Engineer: The target is an HTH deoR-type domain-containing protein from Pseudomonadota.

Target sequence: MDTQRLFQIYLLLLPGEQVTAVQLAQATGASERTVYRDLQRLAQAGLQVHGAAGVGYRLREPAALPPLLLSADEMRALVAGAYAAQDSGDAAIAQASGSLLDKVRAIVPPRSRAKYGLRT

Starting binder: SPGHLSPKKQRLLVAAMIALNDIFKGRSIEEMMKKFEEISEIIENLPEDEAARRVSEILAELQ

This is the structural model for those sequences.
């Protein structure tokens, strides 16, 4: 696996315009077959790559923020804010806040939930 | 196994790509790629949980 080439492909997709496998192959010096494998690897790893052979590929414009690195205090603040937002009277925000809390529960070990203010 | 990253390591690698691009926005692309090489080696060579911790520490210090 060539991690440097994977990063190059990511950077080439980053502007959000449609890029063909031929263009990616030319830019990276790889074969189109290698580029198709790399695109599949990136998609499987969670990158929002959309497209098909013959059409081209793009990153879906993210509705989501980039990944964040949170300290323990920032996580506690985020959790407290999410609970408060559930009471906001805005159904879309309340639903999104619930989804956010579900994601936090999925990564926080049960024995640590009290540490971050997660309710049962 | 050599030559393949576990699914968790693959996700960590992509997360690092995204974070580095954000951190180095408007800064040296050469320095970004060099740091990514360092992070890639950590992900490839350390157990999943240790790699995640080390990568997070590196990214936090770069900000």
């Amino acid at each position: 696996m060539d991690t440097q080439r994977l990063f190059q492909i990511y950077l080439l997709l980053l502007p959000g315009e449609q890029v063909t496998a031929v263009q990616l192959a030319q830019a990276t010096g790889a074969s189109e077959r290698t580029v198709y494998r790399d695109l599949q690897r990136l998609a499987q790893a969670g990158l929002q790559v959309h497209g098909a052979a013959g059409v081209g590929y793009r990153l879906r414009e993210p509705a989501a923020l980039p990944p964040l690195l949170l300290s323990a205090d920032e996580m506690r603040a985020l959790v407290a804010g999410a609970y408060a937002a559930q009471d906001s009277g805005d159904a879309a925000i309340a639903q999104a806040s619930g989804s956010l809390l579900d994601k936090v529960r999925a990564i926080v070990p049960p024995r640590s939930r009290a540490k971050y203010g997660l309710r049962t | 196994s050599p030559g393949h990253l576990s699914p968790k390591k693959q996700r960590l690698l992509v997360a690092a790509m995204i974070a580095l691009n954000d951190i180095f926005k408007g800064r040296s692309i050469e320095e970004m790629m060099k740091k990514f090489e360092e992070i890639s080696e950590i992900i490839e060579n350390l157990p999943e949980d240790e790699a995640a911790r080390r990568v997070s520490e590196i990214l936090a210090e770069l900000q």

Analyst: Every structure and outcome here is a computed prediction, not a laboratory measurement.

Engineer: Rate the binder mutations Leu13Pro/Met32Leu: do they help, hurt or make no difference?

Analyst: They are predicted to hurt badly. In the starting design, our reference, Leu13 in helix 1 rests against target Thr3, and Met32 in helix 2 against target Phe7 and Leu11. The variant has no reliable placement on the target. Proline may disrupt the helix, but either mutation could be responsible.

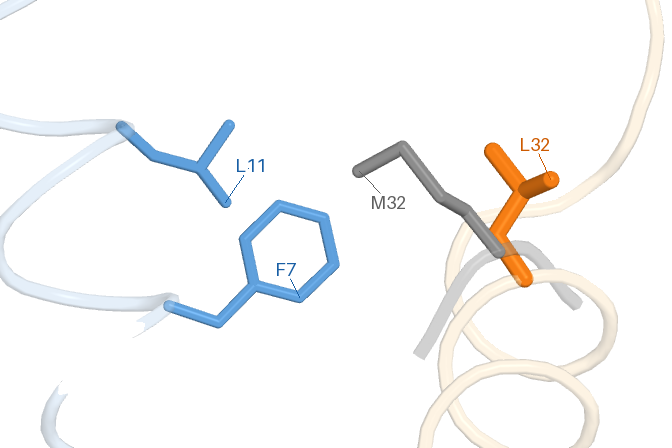
Met32Leu overlaid on the reference pose by target Phe7 and Leu11, with the old side chain gray, the new one orange and target residues blue. Only one of the repeated predictions is pictured each time, with dashes for its possible hydrogen bonds; the text counts only contacts that most of the models share.

Engineer: Is Asn21Glu/Phe36Val a better, worse or equivalent binder?

Analyst: Much worse, by prediction, with no dependable pose. Binder Asn21 meets target Leu14, while binder Phe36 covers target Thr3, Gln4 and Phe7. Glutamate brings charge near a nonpolar residue and valine lacks the ring's reach, so both are plausible causes.

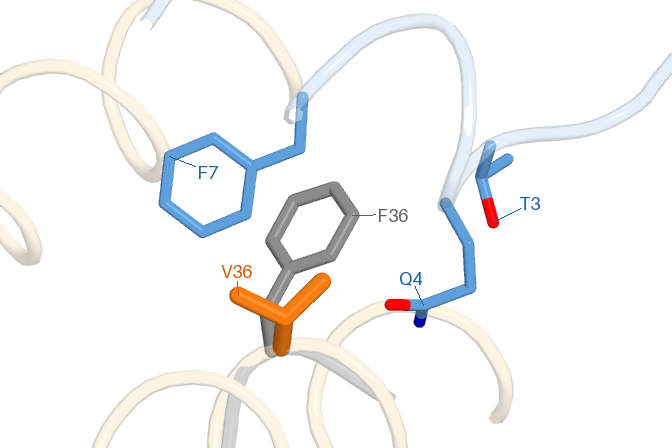
Phe36Val overlaid on the reference pose by target Thr3, Gln4 and Phe7.

Engineer: Would Arg11Phe bind less well than the reference?

Analyst: Yes, it is expected to bind less well. Arg11, in binder helix 1, lies against target Ala45, and with phenylalanine the pose becomes uncertain. A rigid ring may be a poor substitute for a flexible chain that can pack while keeping its charged tip in water.

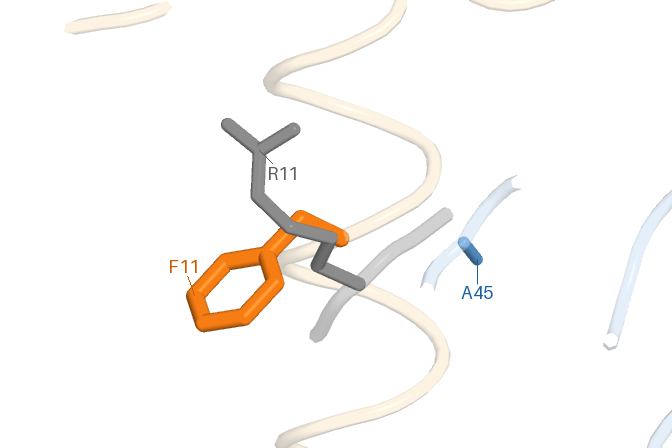
Arg11Phe beside target Ala45.

Engineer: Does Met17Ala compromise recognition of the target?

Analyst: Yes, predicted recognition suffers severely. Binder Met17 reaches from helix 1 into a hydrophobic patch of target Leu6, Phe7, Tyr10 and Leu42. Alanine probably leaves that space unfilled, and no convincing complex emerges.

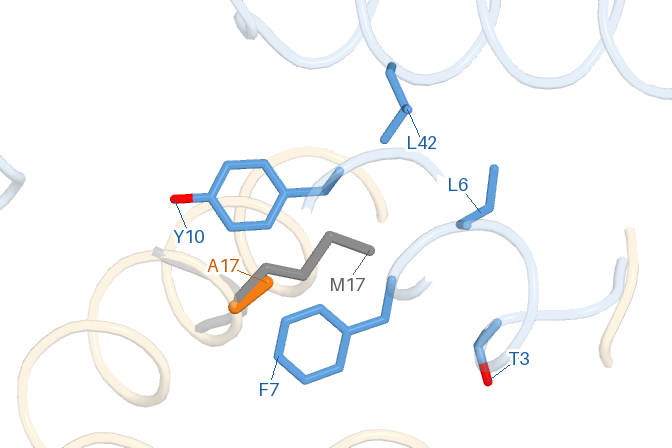
Met17Ala overlaid on the reference pose by target Thr3, Leu6, Phe7, Tyr10 and Leu42.

Engineer: How does Met17Leu/Ile18Leu/Glu44Lys compare with the reference?

Analyst: It probably underperforms by a wide margin, and its placement is unresolved. In the reference, binder Ile18 leans on target Tyr10 and binder Glu44 only grazes target Thr3. Branched leucine may fit the Met17 patch poorly despite being hydrophobic, but the three effects are entangled.

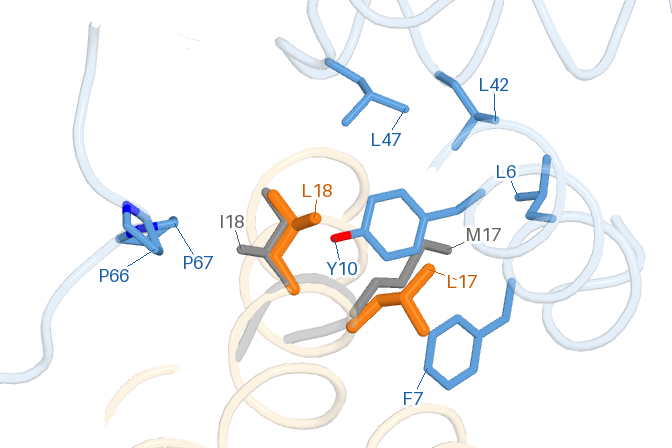
Met17Leu/Ile18Leu overlaid on the reference pose by target Leu6, Phe7, Tyr10, Leu42, Leu47, Pro66 and Pro67.

Engineer: In what direction, if any, would Met32Tyr move binding?

Analyst: Sharply downward in the prediction, leaving no trustworthy pose. Methionine can bend to fit against target Phe7 and Leu11. Tyrosine is bulkier, stiffer and tipped with a polar hydroxyl, which may not suit that nonpolar spot.

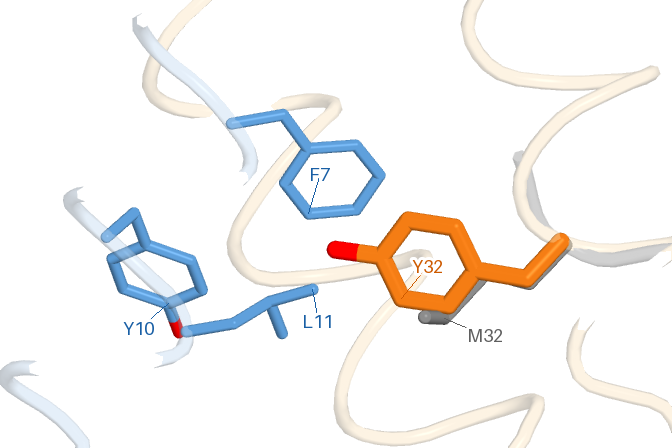
Met32Tyr overlaid on the reference pose by target Phe7, Tyr10 and Leu11.

Engineer: How do you rate Arg11Met/Met17Ile/Phe36Tyr?

Analyst: It is predicted to hurt greatly, and the binder cannot be placed reliably. Its contacts with target Ala45, the Leu6 patch and Phe7 are all put at risk together. Isoleucine branches close to the backbone and tyrosine adds a hydroxyl, so even these modest changes might spoil a close fit. None can be singled out.

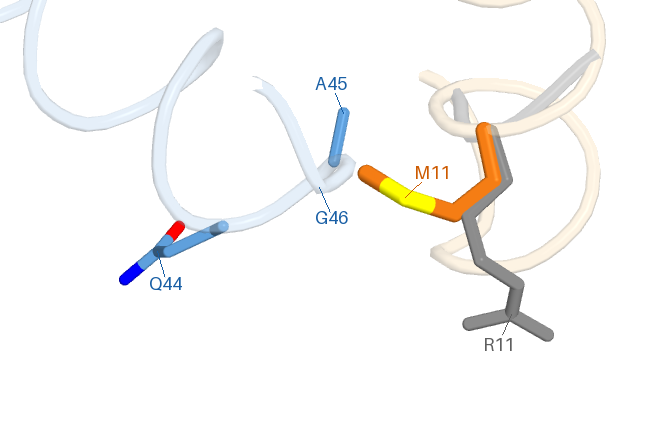
Arg11Met overlaid on the reference pose by target Gln44, Ala45 and Gly46.

Engineer: Evaluate Gly3Met/Glu37Gln/Ser40Gln: better, worse or equivalent?

Analyst: A far worse predicted binder, without a credible pose. Binder Gly3 and Glu37 only brush target Met1 and Gln4, respectively. Ser40, in binder helix 2, sits against target Thr3 and hydrogen-bonds to it. Glutamine may be too long there, though the other mutations could contribute.

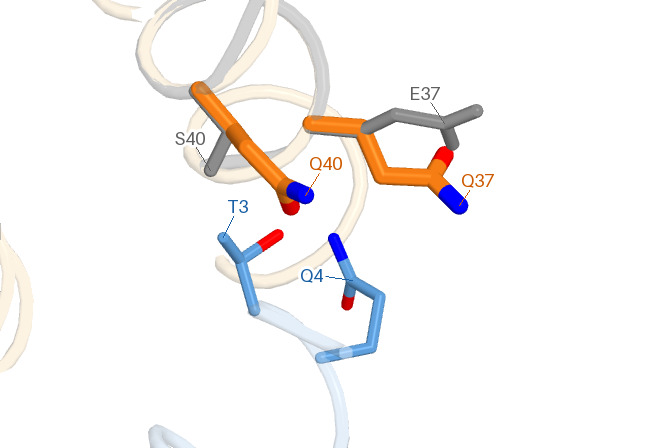
Glu37Gln/Ser40Gln overlaid on the reference pose by target Thr3 and Gln4.

Engineer: Would Leu5Trp/Met17Leu bind less well?

Analyst: Yes, the predicted binding is much weaker and the pose doubtful. Leu5, in the binder's opening loop, contacts target Met1, and tryptophan adds considerable bulk. Every variant replacing Met17 has fared badly, but leucine never appears there alone, so its role remains a suspicion.

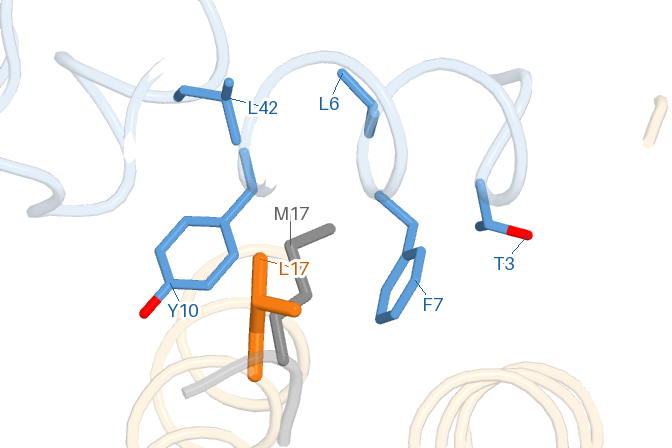
Met17Leu among target Thr3, Leu6, Phe7, Tyr10 and Leu42.

Engineer: Does Ser40Tyr compromise recognition?

Analyst: Yes, heavily, according to the prediction. Serine's close contact and hydrogen bond with target Thr3 give way to an uncertain complex. The likely problem is a large ring where the binder's helix passes close to the target.

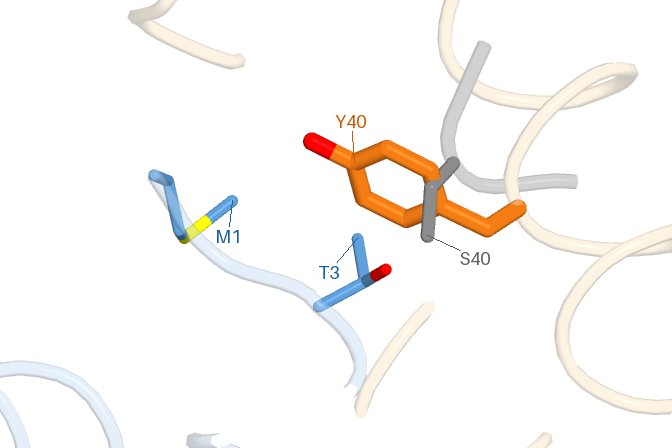
Ser40Tyr near target Met1 and Thr3.

Engineer: Evaluate His4Asn/Ile18Pro against the reference.

Analyst: It probably outperforms it, and becomes the new reference. Binder His4 has no consistent target contact, whereas Asn4 grazes target Met1. Pro18 keeps isoleucine's contact with target Tyr10, while binder Phe36 loses target Gln4. Proline can pack well against aromatic rings, but it usually strains a helix, and these contacts do not explain the gain.

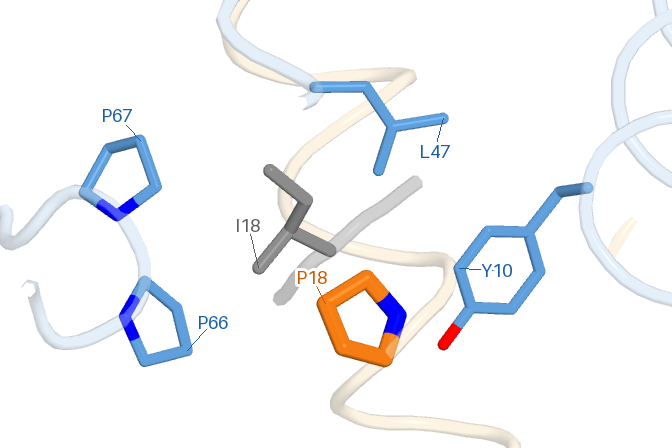
Ile18Pro with target Tyr10, Leu47, Pro66 and Pro67.

Engineer: Which way would Gln10Met/Ile29Lys/Glu37Asp move binding?

Analyst: Upward, by prediction, so all three carry forward. In binder helix 1, Gln10 only skims target Arg41 and Ala45, while Met10 settles against both and Leu6. Binder Lys29 gains a faint contact with target Leu11, Asp37 brushes target Gln4 as glutamate does, and binder Met33 now reaches Gln4 too. Extra hydrophobic packing by Met10 is a plausible explanation, but is not isolated.

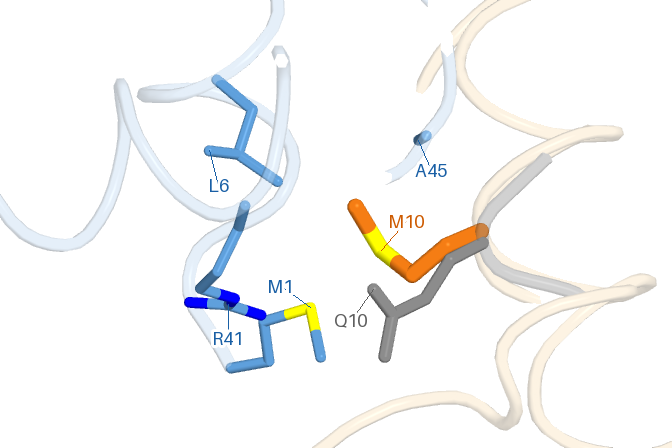
Gln10Met with target Met1, Leu6, Arg41 and Ala45.

Engineer: Does Asn4His/Glu61Lys help, hurt or leave things unchanged?

Analyst: It is predicted to be neutral, so the reference stays. In the current reference, binder Asn4 hydrogen-bonds to target Arg41, whereas histidine just grazes target Met1. Position 61, in binder helix 3, has no lasting target contact with either charge. That hydrogen bond appears dispensable.

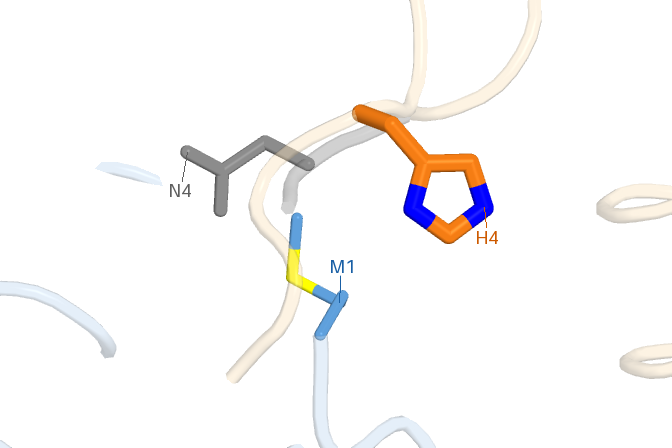
Asn4His near target Met1, with the reference binder overlaid on the variant's pose.

Engineer: Is Asn21Ala better, worse or equivalent?

Analyst: It is a better predicted binder and takes over as the reference. At this stage, binder Asn21 only lightly touches target Tyr10, Leu11 and Leu14, and alanine does the same, so new contacts are not the explanation. Alanine may help by favoring helix 1 and removing a polar amide from nonpolar surroundings.

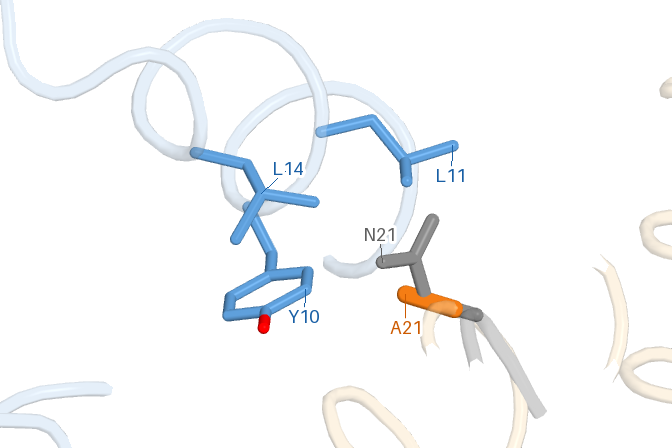
Asn21Ala beside target Tyr10, Leu11 and Leu14.

Engineer: Would Glu44Lys alone bind less well?

Analyst: No, it is expected to bind about as well, and is not kept. Glu44, in binder helix 2, now lies against target Met1, while lysine merely brushes target Thr3. Neither the charge nor that contact seems important. This points toward the leucines in the earlier Met17Leu/Ile18Leu/Glu44Lys variant, though the background has changed.

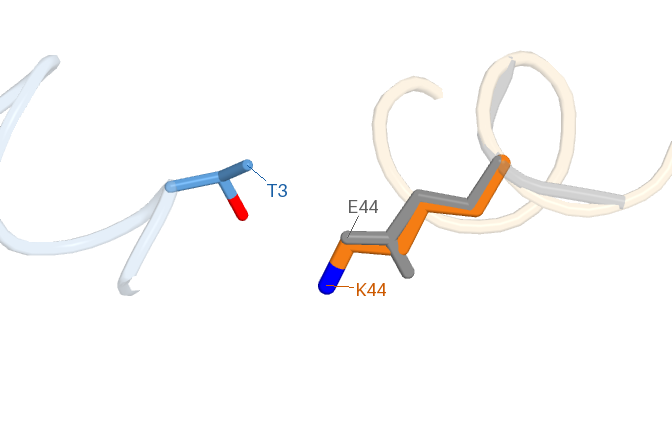
Glu44Lys near target Thr3, with the reference binder overlaid on the variant's pose.

Engineer: Does Ser40Ala/Glu44Lys compromise recognition?

Analyst: No, predicted recognition is essentially unaffected, and the reference stands. Ala40 still sits against target Thr3 without the hydrogen bond, and Lys44 again trades target Met1 for a slight touch on Thr3. Binder Met10 and Leu12 pick up target Met1 and Leu69, respectively, with no net gain. Given the tyrosine and glutamine variants, small size seems to matter more at position 40 than the hydroxyl.

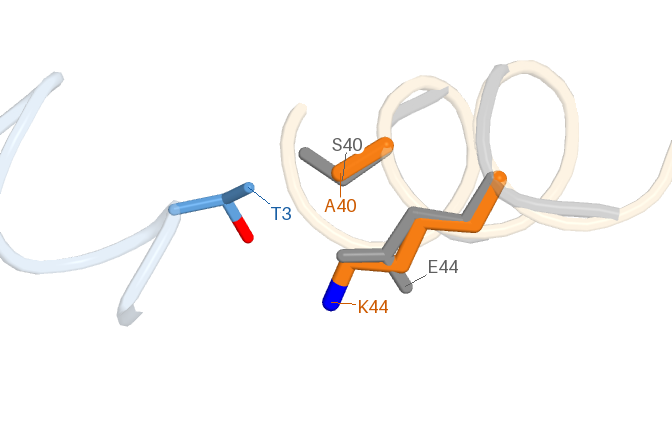
Ser40Ala/Glu44Lys near target Thr3, with the reference binder overlaid on the variant's pose.

Engineer: Which design is best overall?

Analyst: The one carrying His4Asn/Gln10Met/Ile18Pro/Asn21Ala/Ile29Lys/Glu37Asp. It is predicted to bind far better than the start, with a confidently modelled interface.

Final binder: SPGNLSPKKMRLLVAAMPALADIFKGRSKEEMMKKFDEISEIIENLPEDEAARRVSEILAELQ

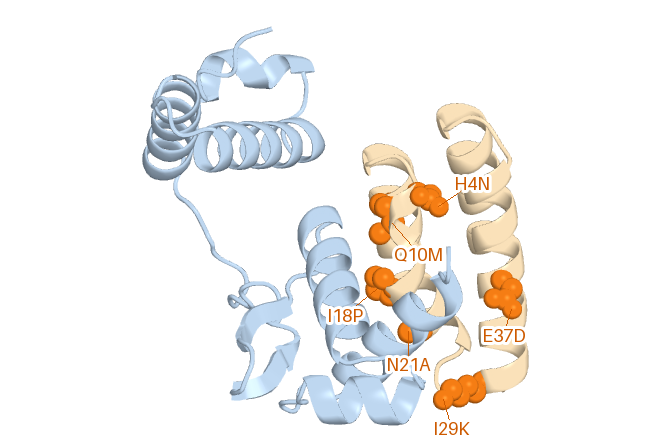
The whole final complex, with the target pale blue, the binder pale orange and side chains that differ from the start as orange spheres.

Engineer: What does this target want from a binder?

Analyst: The predictions favor a closely fitting, mostly hydrophobic face on two helices. Flexible Met17 fills the patch of target Leu6, Phe7, Tyr10 and Leu42, while binder Leu20, Met32, Met33 and Phe36 surround target Phe7. Binder Met10, Arg11 and Val14 cover target Ala45, Leu13 meets target Thr3, and Pro18 meets target Tyr10, although the individual benefits of Met10 and Pro18 are unproven.

They also favor small side chains in the binder at two sites: alanine at 21, and serine or alanine at 40. Either charge appears tolerated at 44 and 61. The changes to avoid are shrinking Met17 and putting aromatic rings at binder positions 11, 32 or 40. Branched replacements for Met17, changes to Phe36 and proline at 13 deserve caution, though their poor predictions all come in combination with other mutations.